Researcher: The target is a glycoside hydrolase family protein from Burkholderiaceae: MNITLLEAELRRDEGTKYSPYIDSTGNQTIGVGRNMKANPIPKDWTFPLTDAQVNQLLAEDIQTACASLDRFLPWATAR

The starting nanobody, numbered sequentially, is: QVQLVESGGGLVQAGGSLRLACIASGRTSSILAMAWFRQAPGKEREFVAAIKWNNDRTYYGESVKGRFTISRDNAKNTVYLQMNRLKPEDTAVYFCAAIVAGRNTGPDLEKFHFWGQGTQVTVSS

A model of the two together, with the target as the first chain:
Amino acid sequence: MNITLLEAELRRDEGTKYSPYIDSTGNQTIGVGRNMKANPIPKDWTFPLTDAQVNQLLAEDIQTACASLDRFLPWATAR
Amino acid sequence: QVQLVESGGGLVQAGGSLRLACIASGRTSSILAMAWFRQAPGKEREFVAAIKWNNDRTYYGESVKGRFTISRDNAKNTVYLQMNRLKPEDTAVYFCAAIVAGRNTGPDLEKFHFWGQGTQVTVSS
């Protein structure tokens, strides 16, 4: 998996925001599509975020997505 | 947007082998996993095998474990299904499918987002 290309595609599709905003579905969002209610950011962070903070959130979300497949794919094998 | 095209299906005698290929095109950098499913006439679609894109971990349905091998080419957006010791009950249309990354990815990762048109595999006695 090419992480750099994946991140570039996600930034193109989601945009990048350094302060909280409300997305089209009504969710408070930041960074590259991070839903702040489902995945809170550290309480001591201030806005606007730095590039390093946004990059950290994006990397965490990609790792979470990959890890969720470790749960879903075994479930799918019984279908 | 991802397009998936299967190839390699055909007629083979029981005990034989086939190798299916699935070529992905379009926005392929978002692919997190690819899989094979199959559907025989009058039956529900059945999971066959999957491979994770990040670490090449593989998963198999119980009916094919030990006989089929899923793999991918690191230089291509291509996934293979090597099918050995084929049985008449393996006769089906075989579909390639993909899971892609996207916005608000939790529940959206619990499905296969893109599907190929399928390739027929027929195993005669």

Modeller: All structures and outcomes here are computed predictions, not measurements.

Researcher: The first mutant has aspartate in place of the nanobody's Lys52 and leucine in place of Lys111. Is it predicted to be affinity-enhancing, affinity-reducing or affinity-neutral?

Modeller: Strongly affinity-reducing, with no reliable pose predicted. Lys52 in CDR2 forms a salt bridge with the target's Asp70, hydrogen-bonds to the Cys66 backbone and lies against Leu69 and Leu73. Aspartate would face Asp70 with a like charge, a plausible cause, though Lys111, which grazes the target's Phe72, changes too.

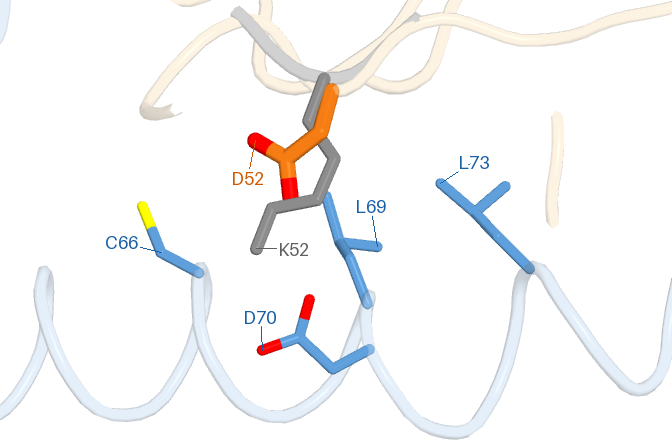
Aspartate in place of Lys52, overlaid on the earlier pose near Cys66 and Asp70, with the old side chain gray, the new one orange and target residues blue. Throughout, dashed lines are the polar contacts of just the one model drawn; the text counts only contacts that most of the models share.

Researcher: Does glutamine in place of Ser30, with tyrosine in place of Asn54, weaken predicted binding?

Modeller: Yes, it does. Ser30 in CDR1 hydrogen-bonds to the target's Glu9, and Asn54 in CDR2 rests against its Met1 and Cys66. Both replacements are bulkier and may crowd these sites, but the mutant has no dependable pose to show it.

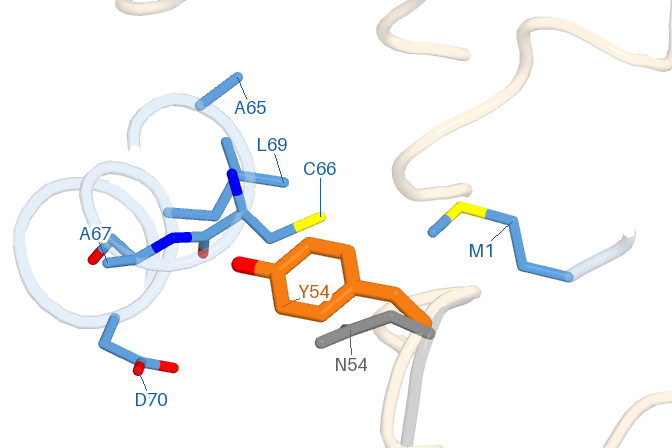
Tyrosine in place of Asn54, overlaid on the earlier pose near the target's Met1 and Cys66.

Researcher: With methionine in place of Ala101 and proline in place of Asp108, is the modelled binder stronger or weaker than the baseline?

Modeller: Stronger, and it becomes the baseline. In CDR3, Ala101 reaches only the target's Leu10, whereas methionine also reaches Leu6, Asp61, Ile62 and Ala65, apparently filling a largely hydrophobic pocket. Proline meets the target's Ser68, where aspartate had no lasting contact. Either could supply the gain, which comes despite Ser30 losing a hydrogen bond to the target's Glu9.

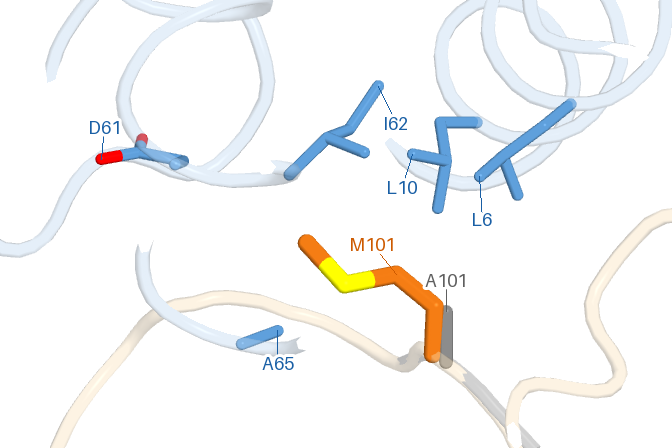
Methionine in place of Ala101, among the target's Leu6, Leu10, Ile62 and Ala65.

Researcher: Which direction does predicted binding move with isoleucine in place of Leu109 and leucine in place of Phe112?

Modeller: Downward. Position 109 stays marginal, but Leu112 loses phenylalanine's contact with the target's Phe72, suggesting that the aromatic pairing matters. Glu110 also leaves that ring, and framework residue Phe47 loses its backbone hydrogen bond to the target's Arg79.

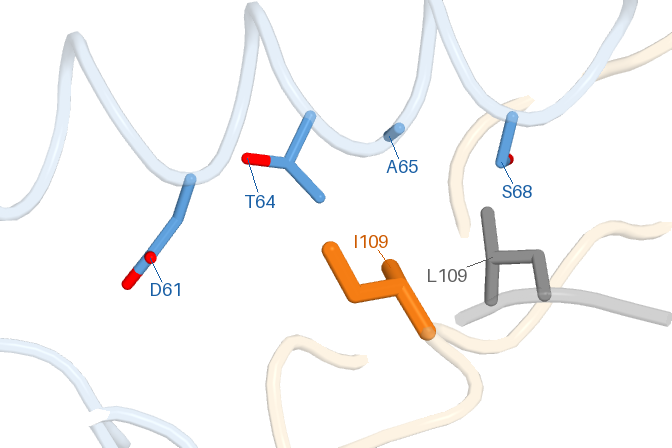
Isoleucine in place of Leu109, near the target's Ala65 and Ser68.

Researcher: Is tyrosine in place of both Thr105 and Phe112 likely to gain or lose affinity?

Modeller: It is expected to lose affinity. Tyr105, like threonine, only brushes the target around Asp23. Tyr112 trades the target's Phe72 for Leu73 and Thr77, and Phe47 again loses its backbone bond. The added hydroxyl may displace the ring, though neither substitution is isolated.

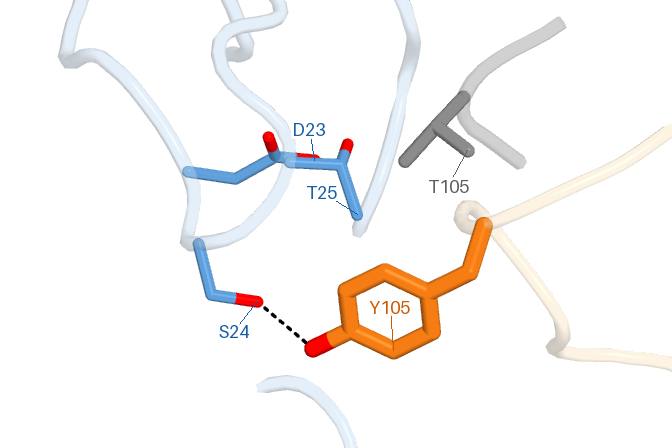
Tyrosine in place of Thr105, near the target's Asp23 and Thr25, with the old binder overlaid on the new pose.

Researcher: How would you characterise the predicted outcome of glycine in place of Ser29 and proline in place of Glu110?

Modeller: Essentially unchanged binding, so neither is kept. Gly29 exchanges serine's contact with the target's Leu5 for a backbone hydrogen bond to Glu9. Pro110 retains the target's Phe72 and adds Ser68 and Leu69, without net benefit.

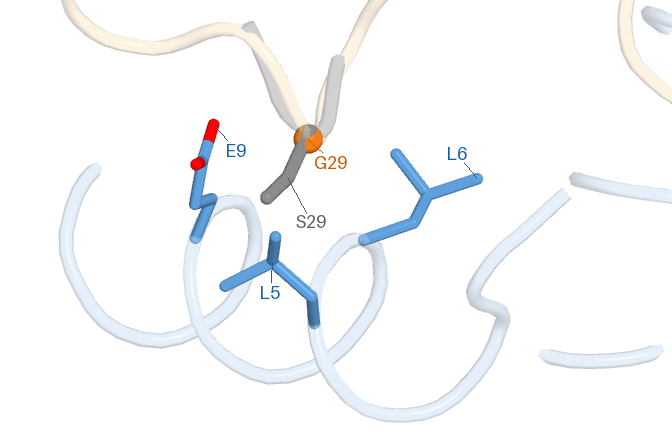
Glycine in place of Ser29, beside the target's Leu5 and Glu9.

Researcher: How is the mutant with leucine in place of both Ser29 and Arg103 predicted to rank for affinity?

Modeller: About neutral, and the baseline stays. Leu29 touches the target's Glu9 as well as Leu5. Leu103 replaces a backbone hydrogen bond to the target's Glu14 with packing against Leu10, Glu14, Val32 and Gly33, while Met101 loses the target's Leu6. Gains and losses may cancel.

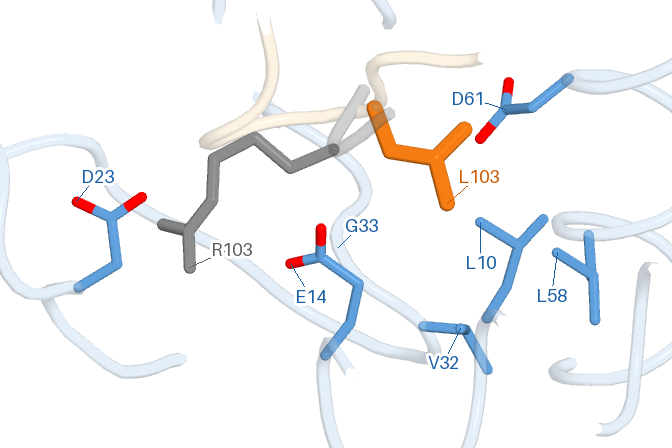
Leucine in place of Arg103, near the target's Leu10, Glu14 and Val32.

Researcher: Does leucine in place of Tyr59, with methionine in place of Leu109, weaken modelled binding?

Modeller: Yes. Tyr59 in CDR2 covers the target's Leu73 and Pro74; leucine keeps Leu73 but swaps Pro74 for Thr77. Met109 sits more firmly on the target's Ser68, Leu69 and Phe72, yet Phe47 and Lys52 lose their hydrogen bonds to the target backbone. Those losses may outweigh the added packing.

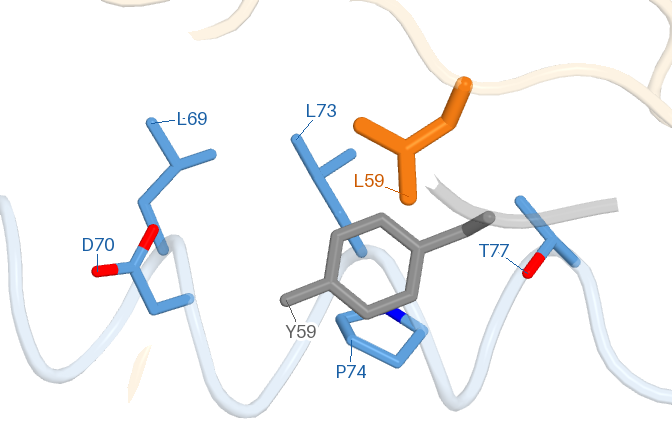
Leucine in place of Tyr59, near the target's Leu73, Pro74 and Thr77.

Researcher: Is a stronger or weaker binder predicted with lysine in place of Arg27 and valine in place of Leu109?

Modeller: Neither; it is roughly equivalent and is not adopted. Lysine preserves CDR1's salt bridge with the target's Asp13, so either positive side chain seems to serve. Val109 gains packing on the target's Ala65 and Leu69 and a backbone hydrogen bond to Ser68, while Glu110 loses the target's Phe72.

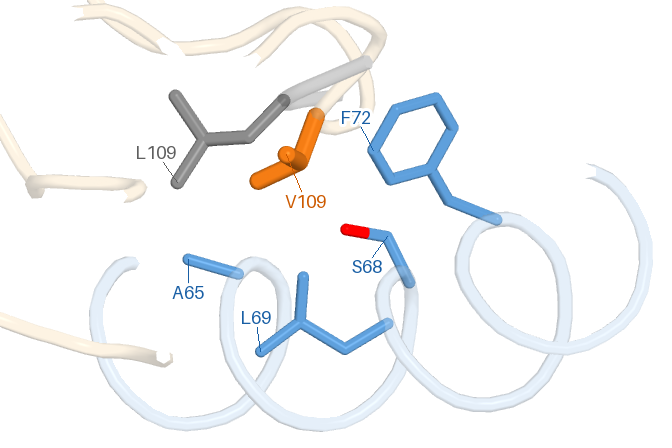
Valine in place of Leu109, beside the target's Ala65, Ser68 and Leu69.

Researcher: Where does computed binding go with asparagine in place of both Arg27 and Met101?

Modeller: Steeply downward, leaving no trustworthy pose. The mutant removes the charge that pairs with the target's Asp13 and puts a short polar group where methionine meets its Leu6, Leu10 and Ile62. Either could be costly.

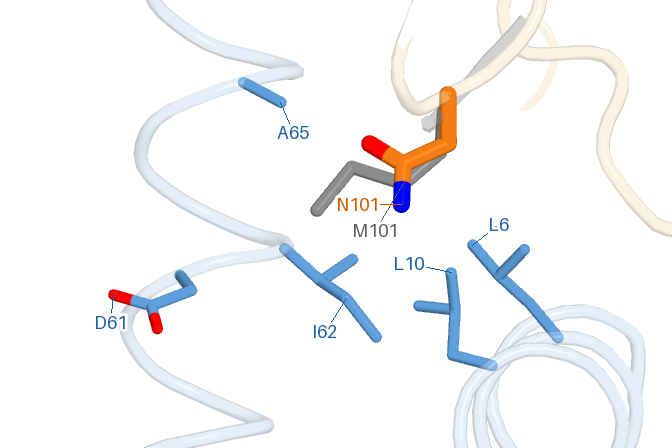
Asparagine in place of Met101, with the target's Leu6, Leu10 and Ile62.

Researcher: Should arginine in place of Gly102 and serine in place of Gly106 gain or lose predicted affinity?

Modeller: A gain is predicted, and both enter the baseline. Their own contacts explain little: Arg102 skims the target's Leu10 and Asp13, and Ser106 its Asn39, much as the glycines skim nearby residues. Between them, however, Asn104 gains a hydrogen bond to the target's Val32 backbone. Replacing flexible glycines may steady CDR3.

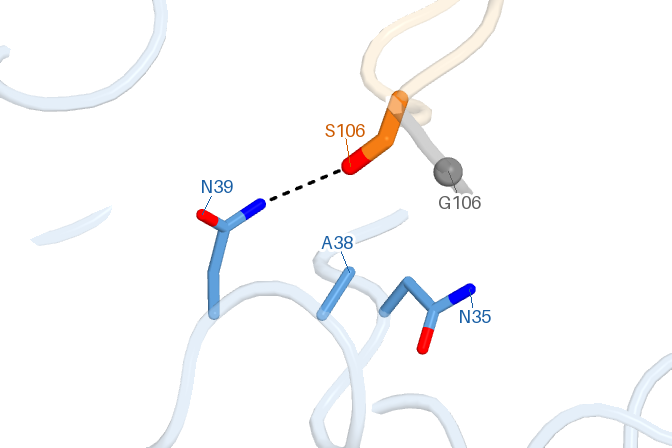
Serine in place of Gly106, near the target's Asn35, Ala38 and Asn39.

Researcher: What binding outcome is modelled for leucine in place of Ile99 and isoleucine in place of Asn104?

Modeller: Impaired binding. Leu99 keeps the same target partners, Leu69 and Phe72. Ile104 adds hydrophobic contacts but cannot make asparagine's side-chain hydrogen bonds to the target's Asp61 and Val32 backbone, which may be the main cost. Phe47's backbone bond also disappears.

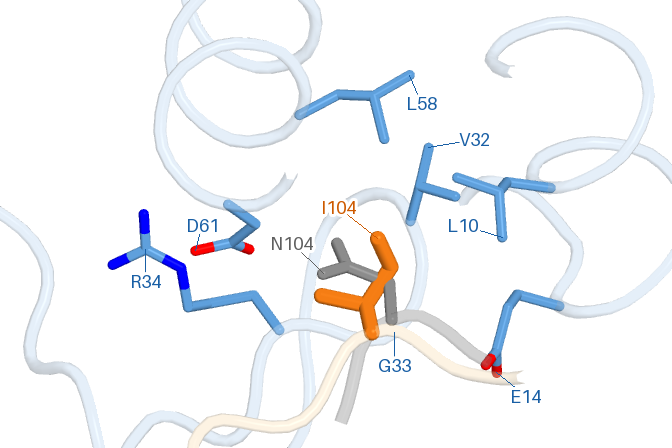
Isoleucine in place of Asn104, near the target's Val32, Leu58 and Asp61.

Researcher: Is phenylalanine in place of Ser29, with leucine in place of Lys52, expected to enhance affinity, reduce it or leave it alone?

Modeller: It is predicted to reduce it greatly. Leu52 still lies against the target's Leu69 and Leu73, but the Asp70 salt bridge and Cys66 hydrogen bond are gone, suggesting that packing cannot replace the charged tip. Phe29 may contribute, since it touches the target's Glu9 without serine's hydrogen bond and leaves Leu5.

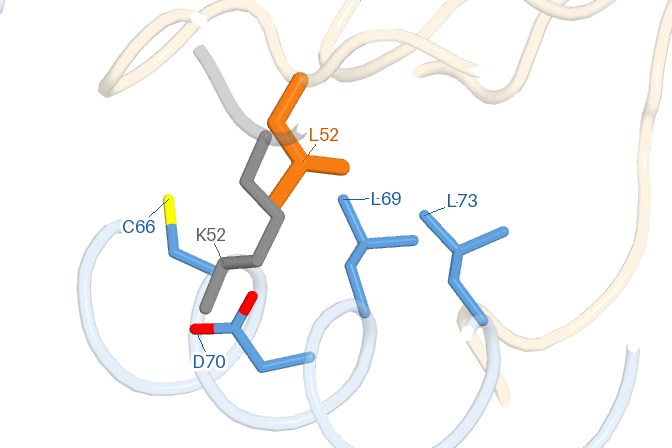
Leucine in place of Lys52, with the target's Cys66, Leu69, Asp70 and Leu73.

Researcher: Does tyrosine in place of Lys52, with alanine in place of Leu109, weaken predicted binding?

Modeller: Yes, severely, and no credible pose emerges. Tyrosine offers a hydroxyl but no positive charge for the target's Asp70. Alanine shortens a side chain resting on the target's Ala65, probably the lesser change, since position 109 accepts valine.

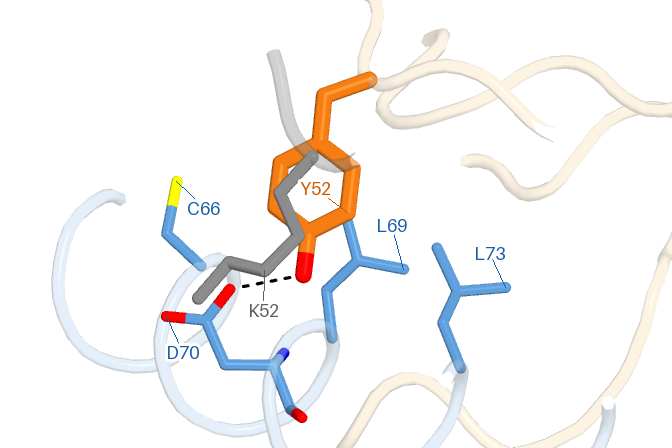
Tyrosine in place of Lys52, near the target's Cys66 and Asp70.

Researcher: With glutamine in place of Arg27 and valine in place of Lys52, is the modelled binder stronger or weaker?

Modeller: Much weaker. Gln27 makes a hydrogen bond to the target's Asp13, where arginine has salt bridges to both Glu9 and Asp13. Val52 scarcely reaches the target's Leu69 and Leu73, and both it and Tyr59 lose their bonds to Asp70. Two acidic sites lose positive partners together, which probably explains the drop.

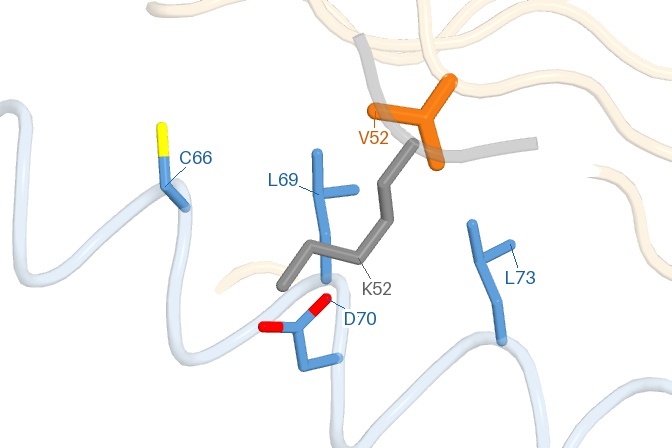
Valine in place of Lys52, near the target's Leu69, Asp70 and Leu73.

Researcher: Which way does predicted binding move with phenylalanine in place of Arg57 and glycine in place of Phe112?

Modeller: Far downward, and the pose shifts. Arg57 in CDR2 supplies another salt bridge to the target's Asp70, and Phe112 leans on its Phe72. Neither replacement holds a stable contact, so the nanobody plausibly loses two anchors at once.

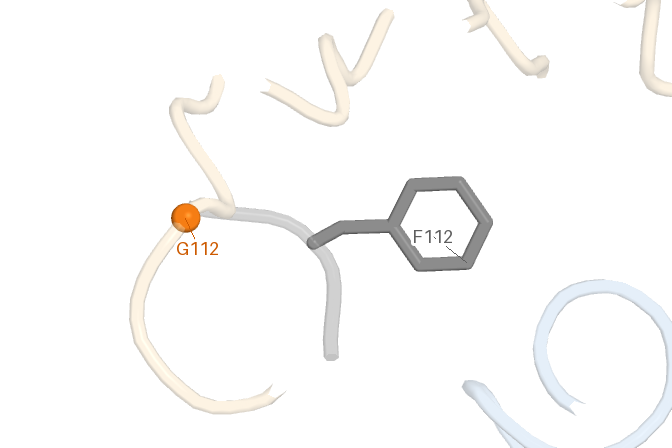
Glycine in place of Phe112, with the old binder overlaid on the new pose and no target residue close enough to draw.

Researcher: Is threonine in place of Ser30, with serine in place of Met34, likely to gain or lose affinity?

Modeller: It is expected to gain, and both join the baseline. Threonine's extra methyl group may help it settle against the target's Leu6 and Glu9, which serine only grazes. Position 34 has no persistent target contact either way, so any effect is presumably indirect. Elsewhere, Trp53 and Glu110 gain hydrogen bonds to the target's Met1 and Ser68, while Ser29 loses its bond to Glu9.

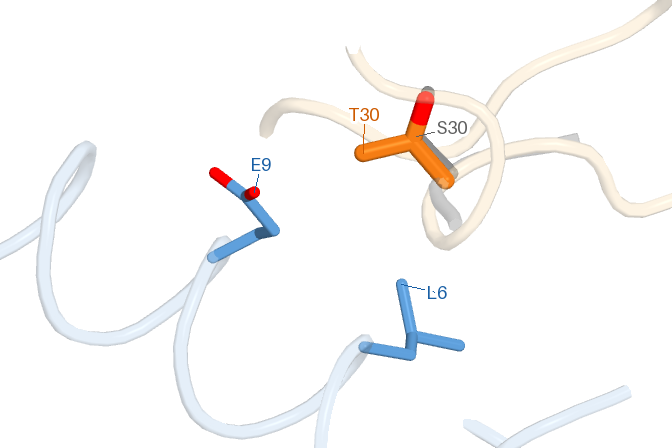
Threonine in place of Ser30, beside the target's Leu6 and Glu9.

Researcher: How would you describe predicted binding with glycine in place of Met101 and leucine in place of Arg102?

Modeller: Heavily impaired. Glycine gives up methionine's packing against the target's Leu10, Ile62 and Ala65, while position 102 stays peripheral. Asn104 also loses its hydrogen bonds to the target's Val32 and Asp61, so emptying the pocket may unsettle the loop.

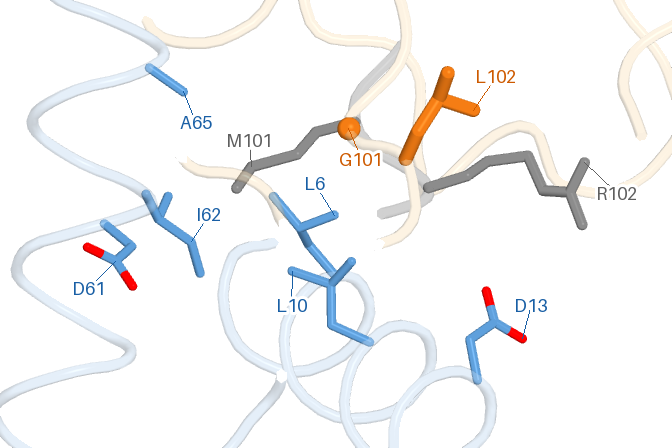
Glycine in place of Met101 and leucine in place of Arg102, near the target's Leu10, Asp13 and Ile62.

Researcher: How would you categorise the predicted effect of tyrosine in place of Arg27 and asparagine in place of Ser106?

Modeller: Affinity-reducing, in the prediction. Tyr27 lies against the target's Glu9 but forfeits the salt bridges to Glu9 and Asp13. Asn106 loses the hydrogen bond that serine makes in this baseline to the target's Asn39. Both losses could matter.

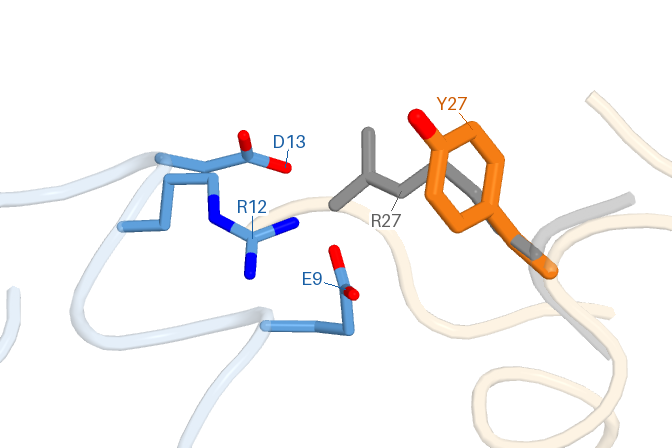
Tyrosine in place of Arg27, near the target's Glu9, Arg12 and Asp13.

Researcher: Which design is best overall?

Modeller: The one carrying Thr30, Ser34, Met101, Arg102, Ser106 and Pro108. It has a confidently modelled interface and is predicted to bind far better than the start: QVQLVESGGGLVQAGGSLRLACIASGRTSTILASAWFRQAPGKEREFVAAIKWNNDRTYYGESVKGRFTISRDNAKNTVYLQMNRLKPEDTAVYFCAAIVMRRNTSPPLEKFHFWGQGTQVTVSS

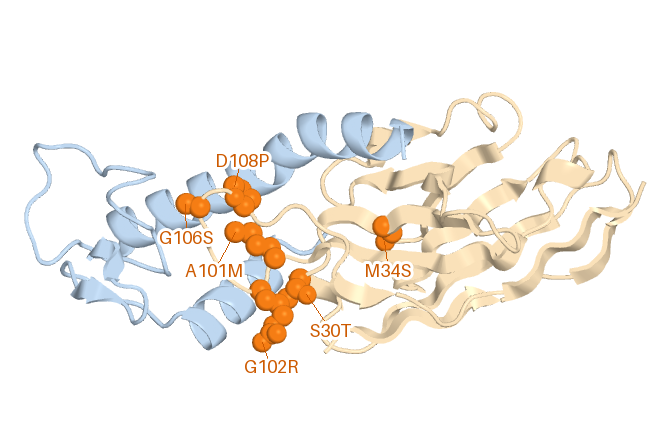
The final complex, with the target pale blue, the binder pale orange and side chains that differ from the start as orange spheres.

Researcher: What does this target want from a binder?

Modeller: The predictions favor positive side chains facing its acidic sites: Lys52 and Arg57 at the target's Asp70, and arginine or lysine at position 27 near its Glu9 and Asp13. They favor a long hydrophobic residue, Met101, among the target's Leu10, Ile62 and Ala65, and aromatic Phe112 and Tyr59 along its Phe72, Leu73 and Pro74. Small side chains seem suited elsewhere: Thr30 by the target's Glu9, and hydrogen-bonding Asn104 and Ser106 by its Asp61 and Asn39.

Because substitutions come in pairs, individual roles remain inferences. Nanobody positions 29 and 110 look tolerant, but extra packing alone often brings no predicted gain. The predictions argue against removing the positive charge at 27 or 52, putting glycine or asparagine at 101, replacing Phe112, and trading hydrogen bonds for hydrophobic bulk at 104.